Mutational analysis of a nanobody designed against a LuxR family regulator

The target was a LuxR family transcriptional regulator from Betaproteobacteria, possibly a single domain of the full protein. The starting site comprised its N-terminus and two helix ends with their adjoining loops.

Target sequence: MTAPLHLLIVDDHPVVRVGMAQLLRTQREGCEVSEADSLPAAQALLARRPDVALVVLDVHLPGLAPLQALQQLRAEWPLLPVLLMSADSDPLLAMRALDEGAAGWLPKSADVGVLFGALELVLAGGCYLPPFLLQRSAELPEEALTQRQAEVLAELVKGRSNKEIARELGMGEPTVKGHLVTIFRILRVRNRAEAALAGQARLASMRF

Starting nanobody (VHH) sequence: EVQLVESGGGLVQAGGSLRLSCVASGISYDFYVAAWYRQPPGNERDWVATINGDKLYYADSVKGRFTVSRDNAKNTLYLQMNSLEPEDTATYYCWDSLLRIWGQGTLVTVSS

Modelled complex:
Amino acid sequence: MTAPLHLLIVDDHPVVRVGMAQLLRTQREGCEVSEADSLPAAQALLARRPDVALVVLDVHLPGLAPLQALQQLRAEWPLLPVLLMSADSDPLLAMRALDEGAAGWLPKSADVGVLFGALELVLAGGCYLPPFLLQRSAELPEEALTQRQAEVLAELVKGRSNKEIARELGMGEPTVKGHLVTIFRILRVRNRAEAALAGQARLASMRF
Amino acid sequence: EVQLVESGGGLVQAGGSLRLSCVASGISYDFYVAAWYRQPPGNERDWVATINGDKLYYADSVKGRFTVSRDNAKNTLYLQMNSLEPEDTATYYCWDSLLRIWGQGTLVTVSS
Repeated sequence: MTAPLHLLIVDDHPVVRVGMAQLLRTQREGCEVSEADSLPAAQALLARRPDVALVVLDVHLPGLAPLQALQQLRAEWPLLPVLLMSADSDPLLAMRALDEGAAGWLPKSADVGVLFGALELVLAGGCYLPPFLLQRSAELPEEALTQRQAEVLAELVKGRSNKEIARELGMGEPTVKGHLVTIFRILRVRNRAEAALAGQARLASMRF
Repeated sequence: EVQLVESGGGLVQAGGSLRLSCVASGISYDFYVAAWYRQPPGNERDWVATINGDKLYYADSVKGRFTVSRDNAKNTLYLQMNSLEPEDTATYYCWDSLLRIWGQGTLVTVSS
């Protein structure tokens, strides 16, 4: 028997926190919304309500460094998605938050439609990126492969199977498949043969 | 379809003990973040205990009397209930946060 949706809002600013909670309860029938005004209050609530499905977390809580609350929630509750909200648009902080496992980043200025769209995406297992990160990403010369993705691509170019790549690099076959999905997207190819051809050119142009 | 199945409920005299069990039907499953709740007759469902990795949390009303645990070899979640009182009479439910499902419940009746 599945539980109703339960969200937790963590924000020390009472007008924003109460207003958002009321908006969520009103606009989404059957949704339970809990509130906390601090990290310790959030942690105590999560202990008694592990049915919380998603946390909306203010980036700036009093007495904490930015991302400190995210880091602690992720360490204690690794299965719980955390969507950050911020009054500012700091691209470096937002990228760092996503690298540290945030499920997304929303400006507090986002309209209601964007808020609900982000919630639905995160609840479905996705990650929400704000438009200012997409614009900043478009300024880069090209999307880079990570070191691990470059290693997988190098083995693919050698003609190795997923099983052989997994063995060579010390990872599971599902992990290799996940890397290949991302590699195909970056290289804009549809299959393994195209990836091998494009990968020869891409690897020749990269510094290692 | 995966279901959580509670067992071990029954009638017990005040001061007695029971151990409840919870398993996931149809799969071999290790509980990671899980909880016990209870619903007294005619009342709302109340939180009892949570296990999160190595950390254990208890409602004040059961602290010191109840112990939540798991046995990885048996893929089973437990609730050991000692020093039972009539106020502990309820249907007890397990919850799993990864599967996001409730069990069907097991009735515990504590007589005076």

Residues were numbered sequentially along each chain, not by an antibody scheme. All structures and effects on binding were computational judgments of a predicted interface, and none was measured.

Initially, nanobody Y37, T50, N52, S97 and R100 hydrogen-bonded to the backbone of target R48, A47, E76, P50 and D51, respectively. Nanobody Y57 bridged target A47 and E76, while framework W102 lay along the target's N-terminus. The best design at each stage served as the parent sequence.

Round 1 combined Y57->H in CDR2 with R100->F in CDR3 and ranked far lower than the starting design. Histidine still rested on target A47 but lost the hydrogen bond to E76. Phenylalanine stayed against target A53 but lost the bond to the D51 backbone. Either missing bond could have contributed.

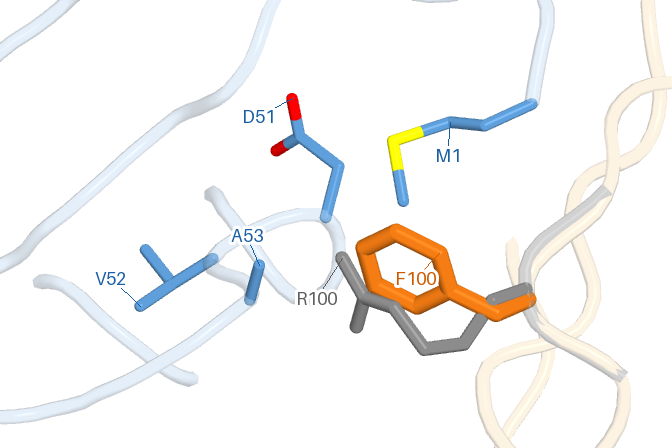
R100->F near target M1, D51, V52 and A53, with the old side chain in gray, the new one in orange and target residues in blue. Only one of the repeated predictions is pictured each time, with dashes for its possible hydrogen bonds; some don't hold up in repeat predictions, and the text doesn't count them.

In round 2, the CDR3 mutation S97->R was expected to hurt binding. Serine had bonded to the backbone of target P50, whereas arginine reached the V52 and L79 backbones and lay against L80. The nanobody shifted, suggesting that the longer side chain made its contacts at the expense of the overall fit.

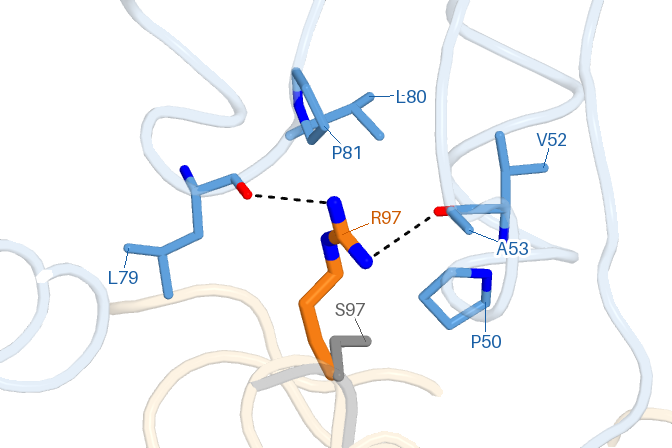
S97->R with target P50, V52, L79 and L80.

Round 3 tested Y57->R alone, and the modelled interface deteriorated sharply. Tyrosine had offered a ring to target A47 and a hydrogen bond to E76. Although arginine can pair with glutamate, this variant could not be placed reliably on the target, so complementary charge was apparently insufficient.

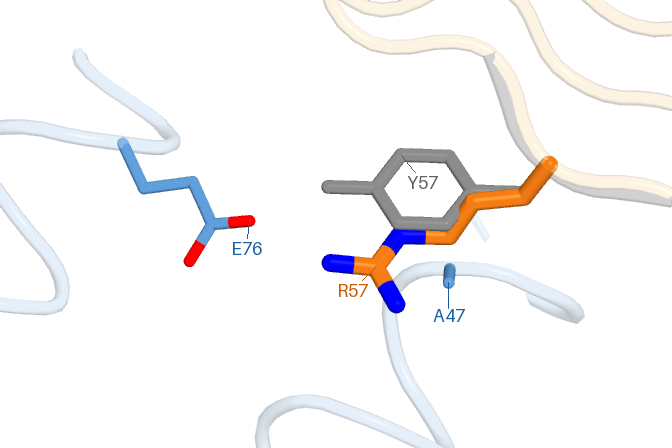
Y57->R with target A47 and E76.

Round 4 paired N52->R and Y57->F in CDR2 and ranked far lower. No dependable binding mode emerged. Both original residues had hydrogen-bonded to target E76, and phenylalanine lacks the hydroxyl that tyrosine uses for this, but the two effects could not be separated.

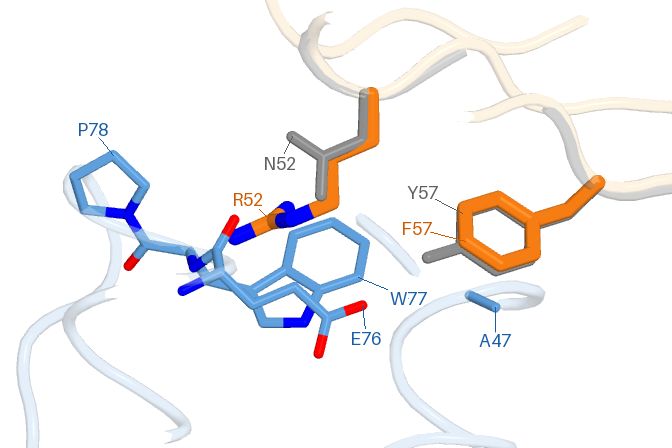
N52->R and Y57->F with target A47, E76, W77 and P78.

Round 5 introduced K55->R in CDR2, which ranked higher and entered the parent sequence. Lysine had only grazed target E76, whereas arginine settled against it, perhaps because its broad, positive guanidinium group suited the acidic residue. The nanobody also shifted, bringing its A35 onto target P50.

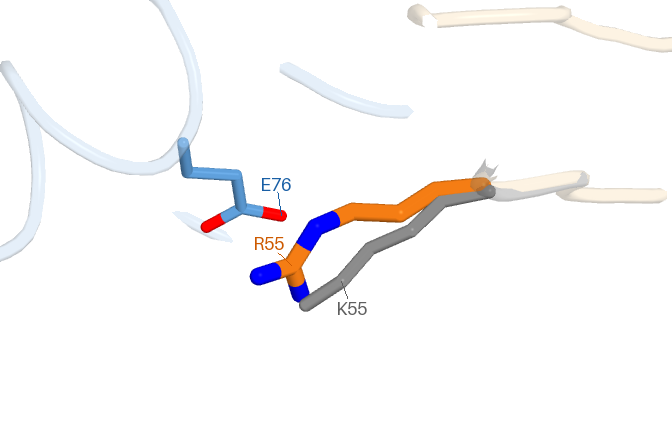
K55->R beside target E76.

With Y32->E and A35->P in CDR1, the modelled interface deteriorated greatly in round 6. Nanobody Y32 had by then been resting on target L79, but glutamate found no lasting partner. Proline retained the contact with target P50, yet the nanobody moved: its T50 and S97 lost interactions with that residue, and its W95 left target A3. Charge beside a leucine or proline's backbone constraints could have been responsible.

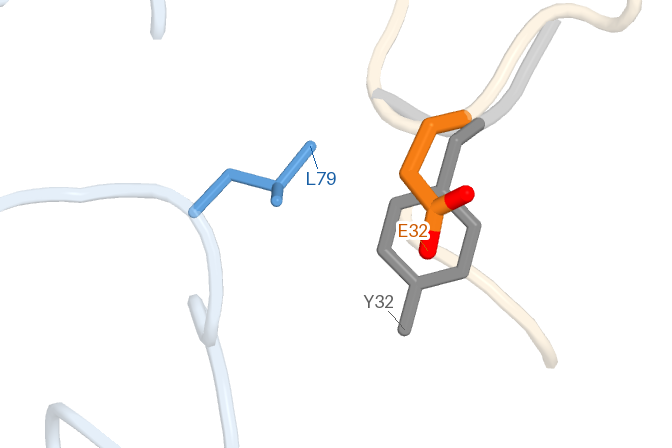
Y32->E beside target L79.

The CDR1 mutation S28->T in round 7 was expected to help and was kept alongside R55. Neither serine nor threonine touched the target consistently. The binding orientation changed, but direct contacts did not explain the gain.

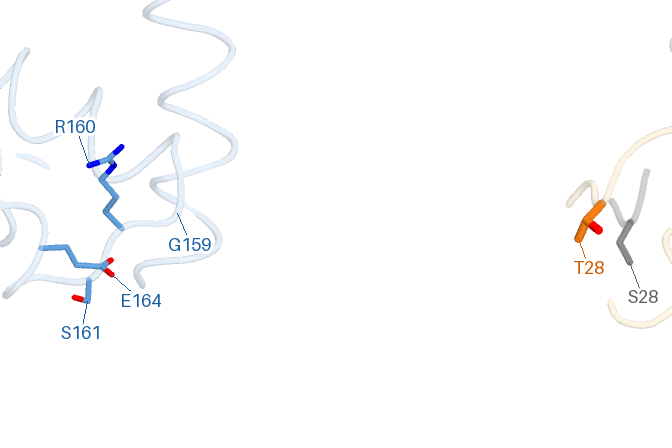
S28->T with target G159, R160, S161 and E164.

Round 8 combined Y29->S in CDR1 with W95->L in CDR3; the modelled interface improved, and both joined the parent sequence. Position 29 had no stable contact before or after. Leucine kept tryptophan's contact with target D51 but not with A3, and nanobody R100 lost its bond to the D51 backbone. Meanwhile, CDR1 engaged another patch: I27 lay against target E173, T28 formed a backbone-to-backbone hydrogen bond with it, and D30 bonded to target T175. Removing aromatic bulk may have allowed this approach, although neither mutation could be credited individually.

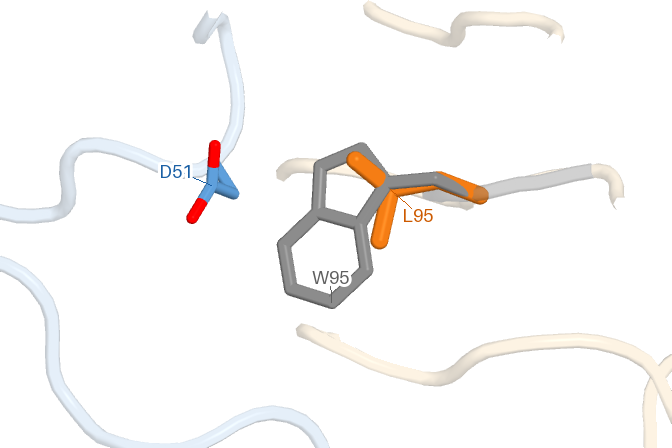
W95->L beside target D51.

In round 9, N52->R on its own ranked far below the new parent sequence. Asparagine had bonded to the backbone of target E76 while sitting against W77, and with arginine the complex could not be modelled confidently. A long, charged side chain seemed a poor substitute for the compact amide, even with nanobody Y57 intact.

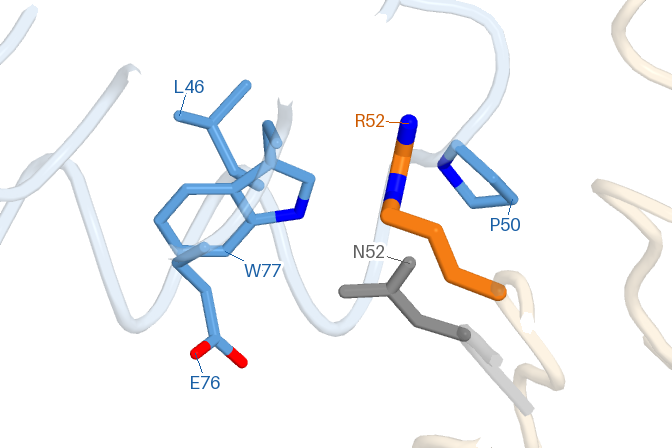
N52->R with target L46, P50, E76 and W77.

Round 10 made the CDR3 mutation I101->V, which left the ranking essentially unchanged and was not retained. Both residues merely brushed the target's N-terminus, consistent with little cost for removing one carbon. The bond between nanobody T28 and target E173 also disappeared without an evident penalty.

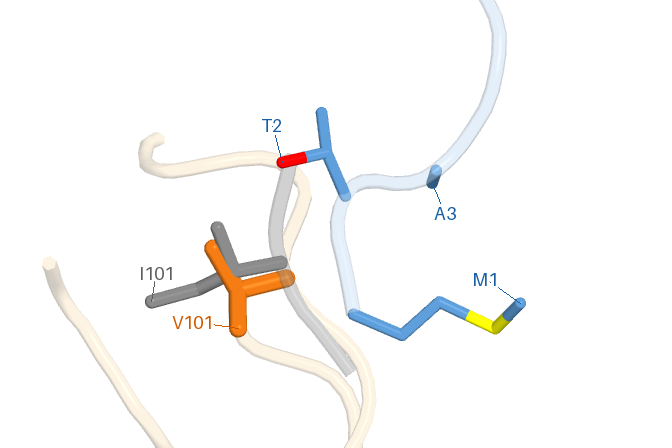
I101->V with target M1, T2 and A3.

In round 11, S97->W in CDR3 ranked lower. Tryptophan preserved the bond to the target P50 backbone, added one to V52 and pressed against D51 and L79. Nanobody R100 also regained target D51 and A53. However, nanobody T28, D30 and L98 lost their interactions with target E173, T175 and P174, respectively. As with arginine, a large residue here appeared to gain local contacts while disturbing the wider fit.

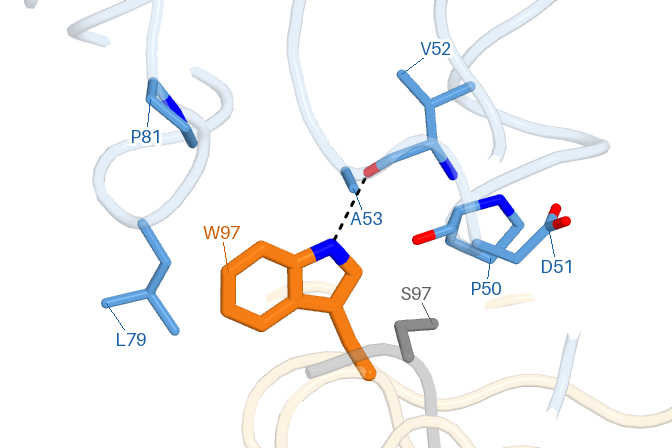
S97->W with target P50, D51, V52 and L79.

Round 12 tested T50->L in CDR2, which was expected to hurt binding severely. Threonine had bonded to the backbone of target A47 and rested on P50, whereas the variant had no reliable placement. Leucine is larger and has no hydroxyl, so both crowding and a missing hydrogen bond were plausible causes.

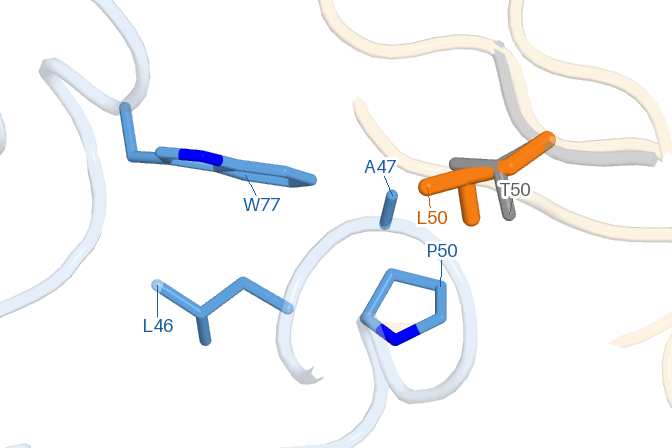
T50->L with target L46, A47, P50 and W77.

When N52->Y and Y57->V were combined in CDR2 in round 13, the modelled interface deteriorated. The new tyrosine stayed on target W77 but bonded to the backbone of L79 instead of E76. Valine scarcely reached target A47 and lost the contacts with E76 and W77. Nanobody R55 moved from target E76 to W77, and nanobody S97 lost its bond to target P50. A looser hold on E76 probably contributed.

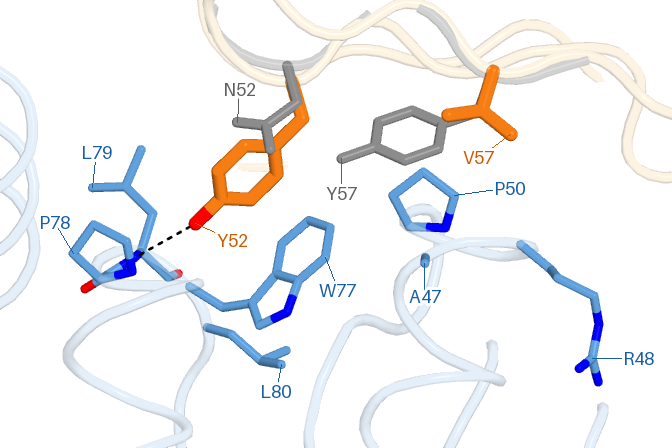
N52->Y and Y57->V with target A47, P50, W77 and L79.

Round 14 joined I27->F in CDR1 to N52->L in CDR2 and ranked far lower. The original residues had contacted target E173 and the E76/W77 pair, respectively, but the variant's position was uncertain. Leucine resembles asparagine in size yet cannot form side-chain hydrogen bonds, a possible explanation that did not exclude a role for the phenylalanine.

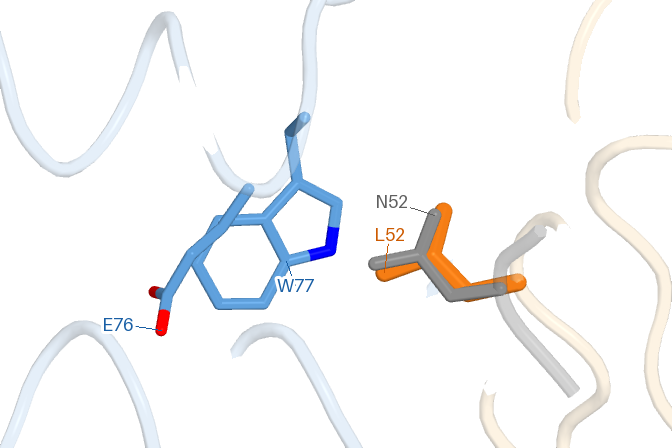
N52->L with target E76 and W77.

In round 15, D30->S and Y32->V in CDR1 ranked about level with the parent sequence and were not adopted. Valine maintained tyrosine's hydrophobic contact with target L79, while serine gave up aspartate's contacts with G172 and T175. Nanobody I27 and T28 also lost target E173, and nanobody L98 lost target P174. This patch therefore seemed dispensable, casting doubt on it as the sole explanation for rounds 8 and 11.

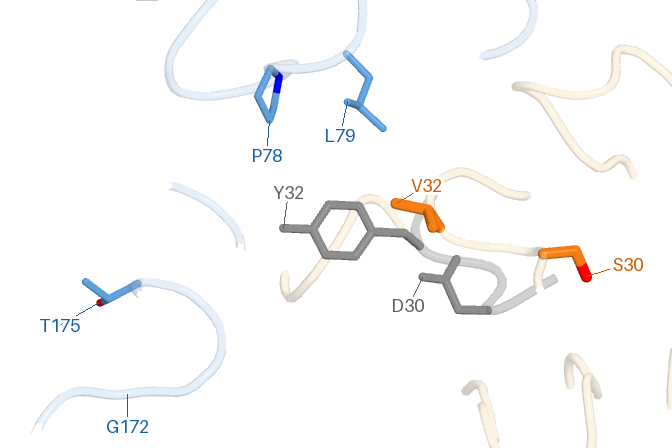
D30->S and Y32->V with target P78, L79, G172 and T175.

The round 16 pair, Y57->D in CDR2 and L95->M in CDR3, was expected to hurt binding greatly. Aspartate kept target A47 but lost W77 and the bond to E76, whose like charge may have repelled it. Methionine touched target P50 as well as D51. Nanobody R55 gained a salt bridge to target E76 and contact with W77, but nanobody W47, N52 and R55 each lost a hydrogen bond to the target backbone. The new contacts evidently did not compensate.

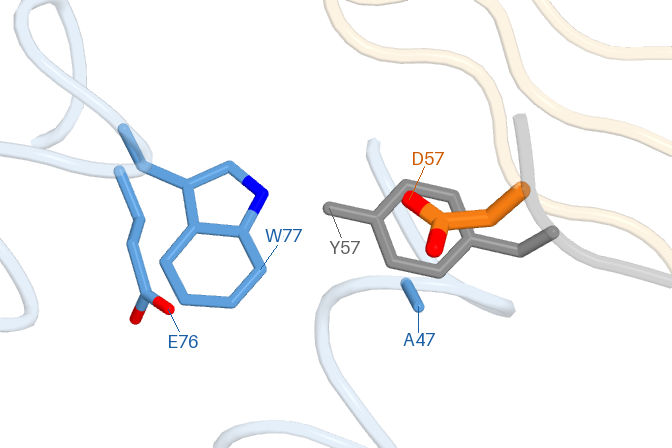
Y57->D with target A47, E76 and W77.

Round 17 introduced N52->H in CDR2 with L98->W in CDR3 and ranked far lower. Asparagine had held target E76 and W77, and leucine had spanned target L79 and P174. No trustworthy arrangement was obtained for the variant, and either of the bulkier rings might have disrupted the fit.

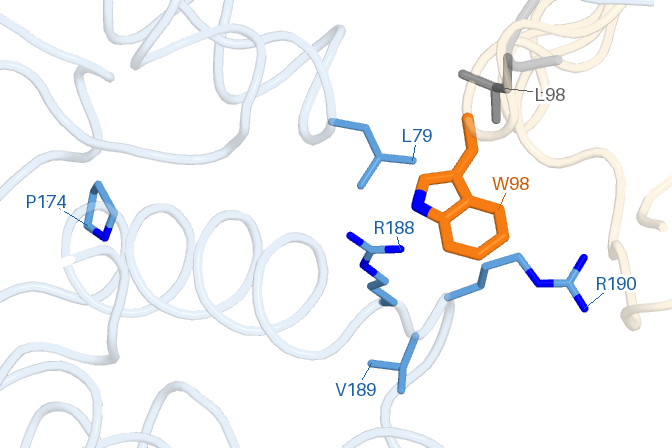
L98->W with target L79, P174, R188, V189 and R190.

The best design overall was that of round 8, which carried S28->T, Y29->S, K55->R and W95->L. It ranked far higher than the start, and its interface was predicted with confidence.

Final nanobody sequence: EVQLVESGGGLVQAGGSLRLSCVASGITSDFYVAAWYRQPPGNERDWVATINGDRLYYADSVKGRFTVSRDNAKNTLYLQMNSLEPEDTATYYCLDSLLRIWGQGTLVTVSS

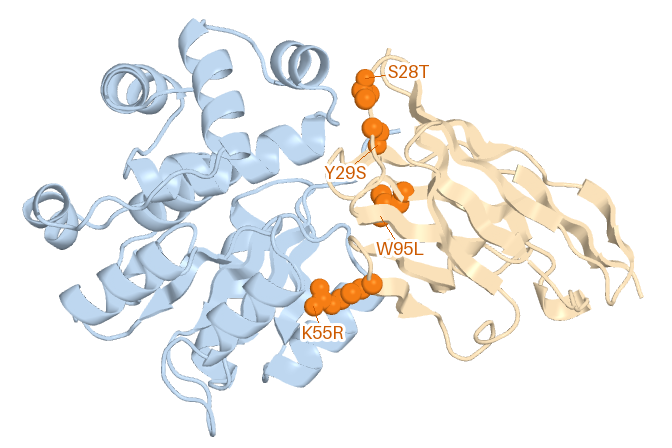
The final complex, with the target in pale blue, the nanobody in pale orange and side chains that differ from the start as orange spheres.

Overall, the predictions favored a binder that hydrogen-bonded to exposed backbone around target A47 to P50 and A75 to E76 while covering P50, W77 and L79. Supported by framework Y37, W47 and W102, CDR2 appeared to carry the interface, with a small hydroxyl residue at 50, a compact amide at 52, arginine rather than lysine at 55 and tyrosine at 57. In CDR3, a small polar residue was preferred at 97. Threonine at 28 and the smaller pair S29 and L95 were also favored, for less certain reasons, whereas valine at 101 and the joint change at 30 and 32 were tolerated.

The predictions argued against leucine at nanobody position 50, arginine at 52 or 57 and bulky residues at 97. Every other replacement at 52 or 57 also ranked lower, though only tested in combination, as did E32 with P35. Preserving the central hydrogen bonds was generally favored over adding contacts that displaced them.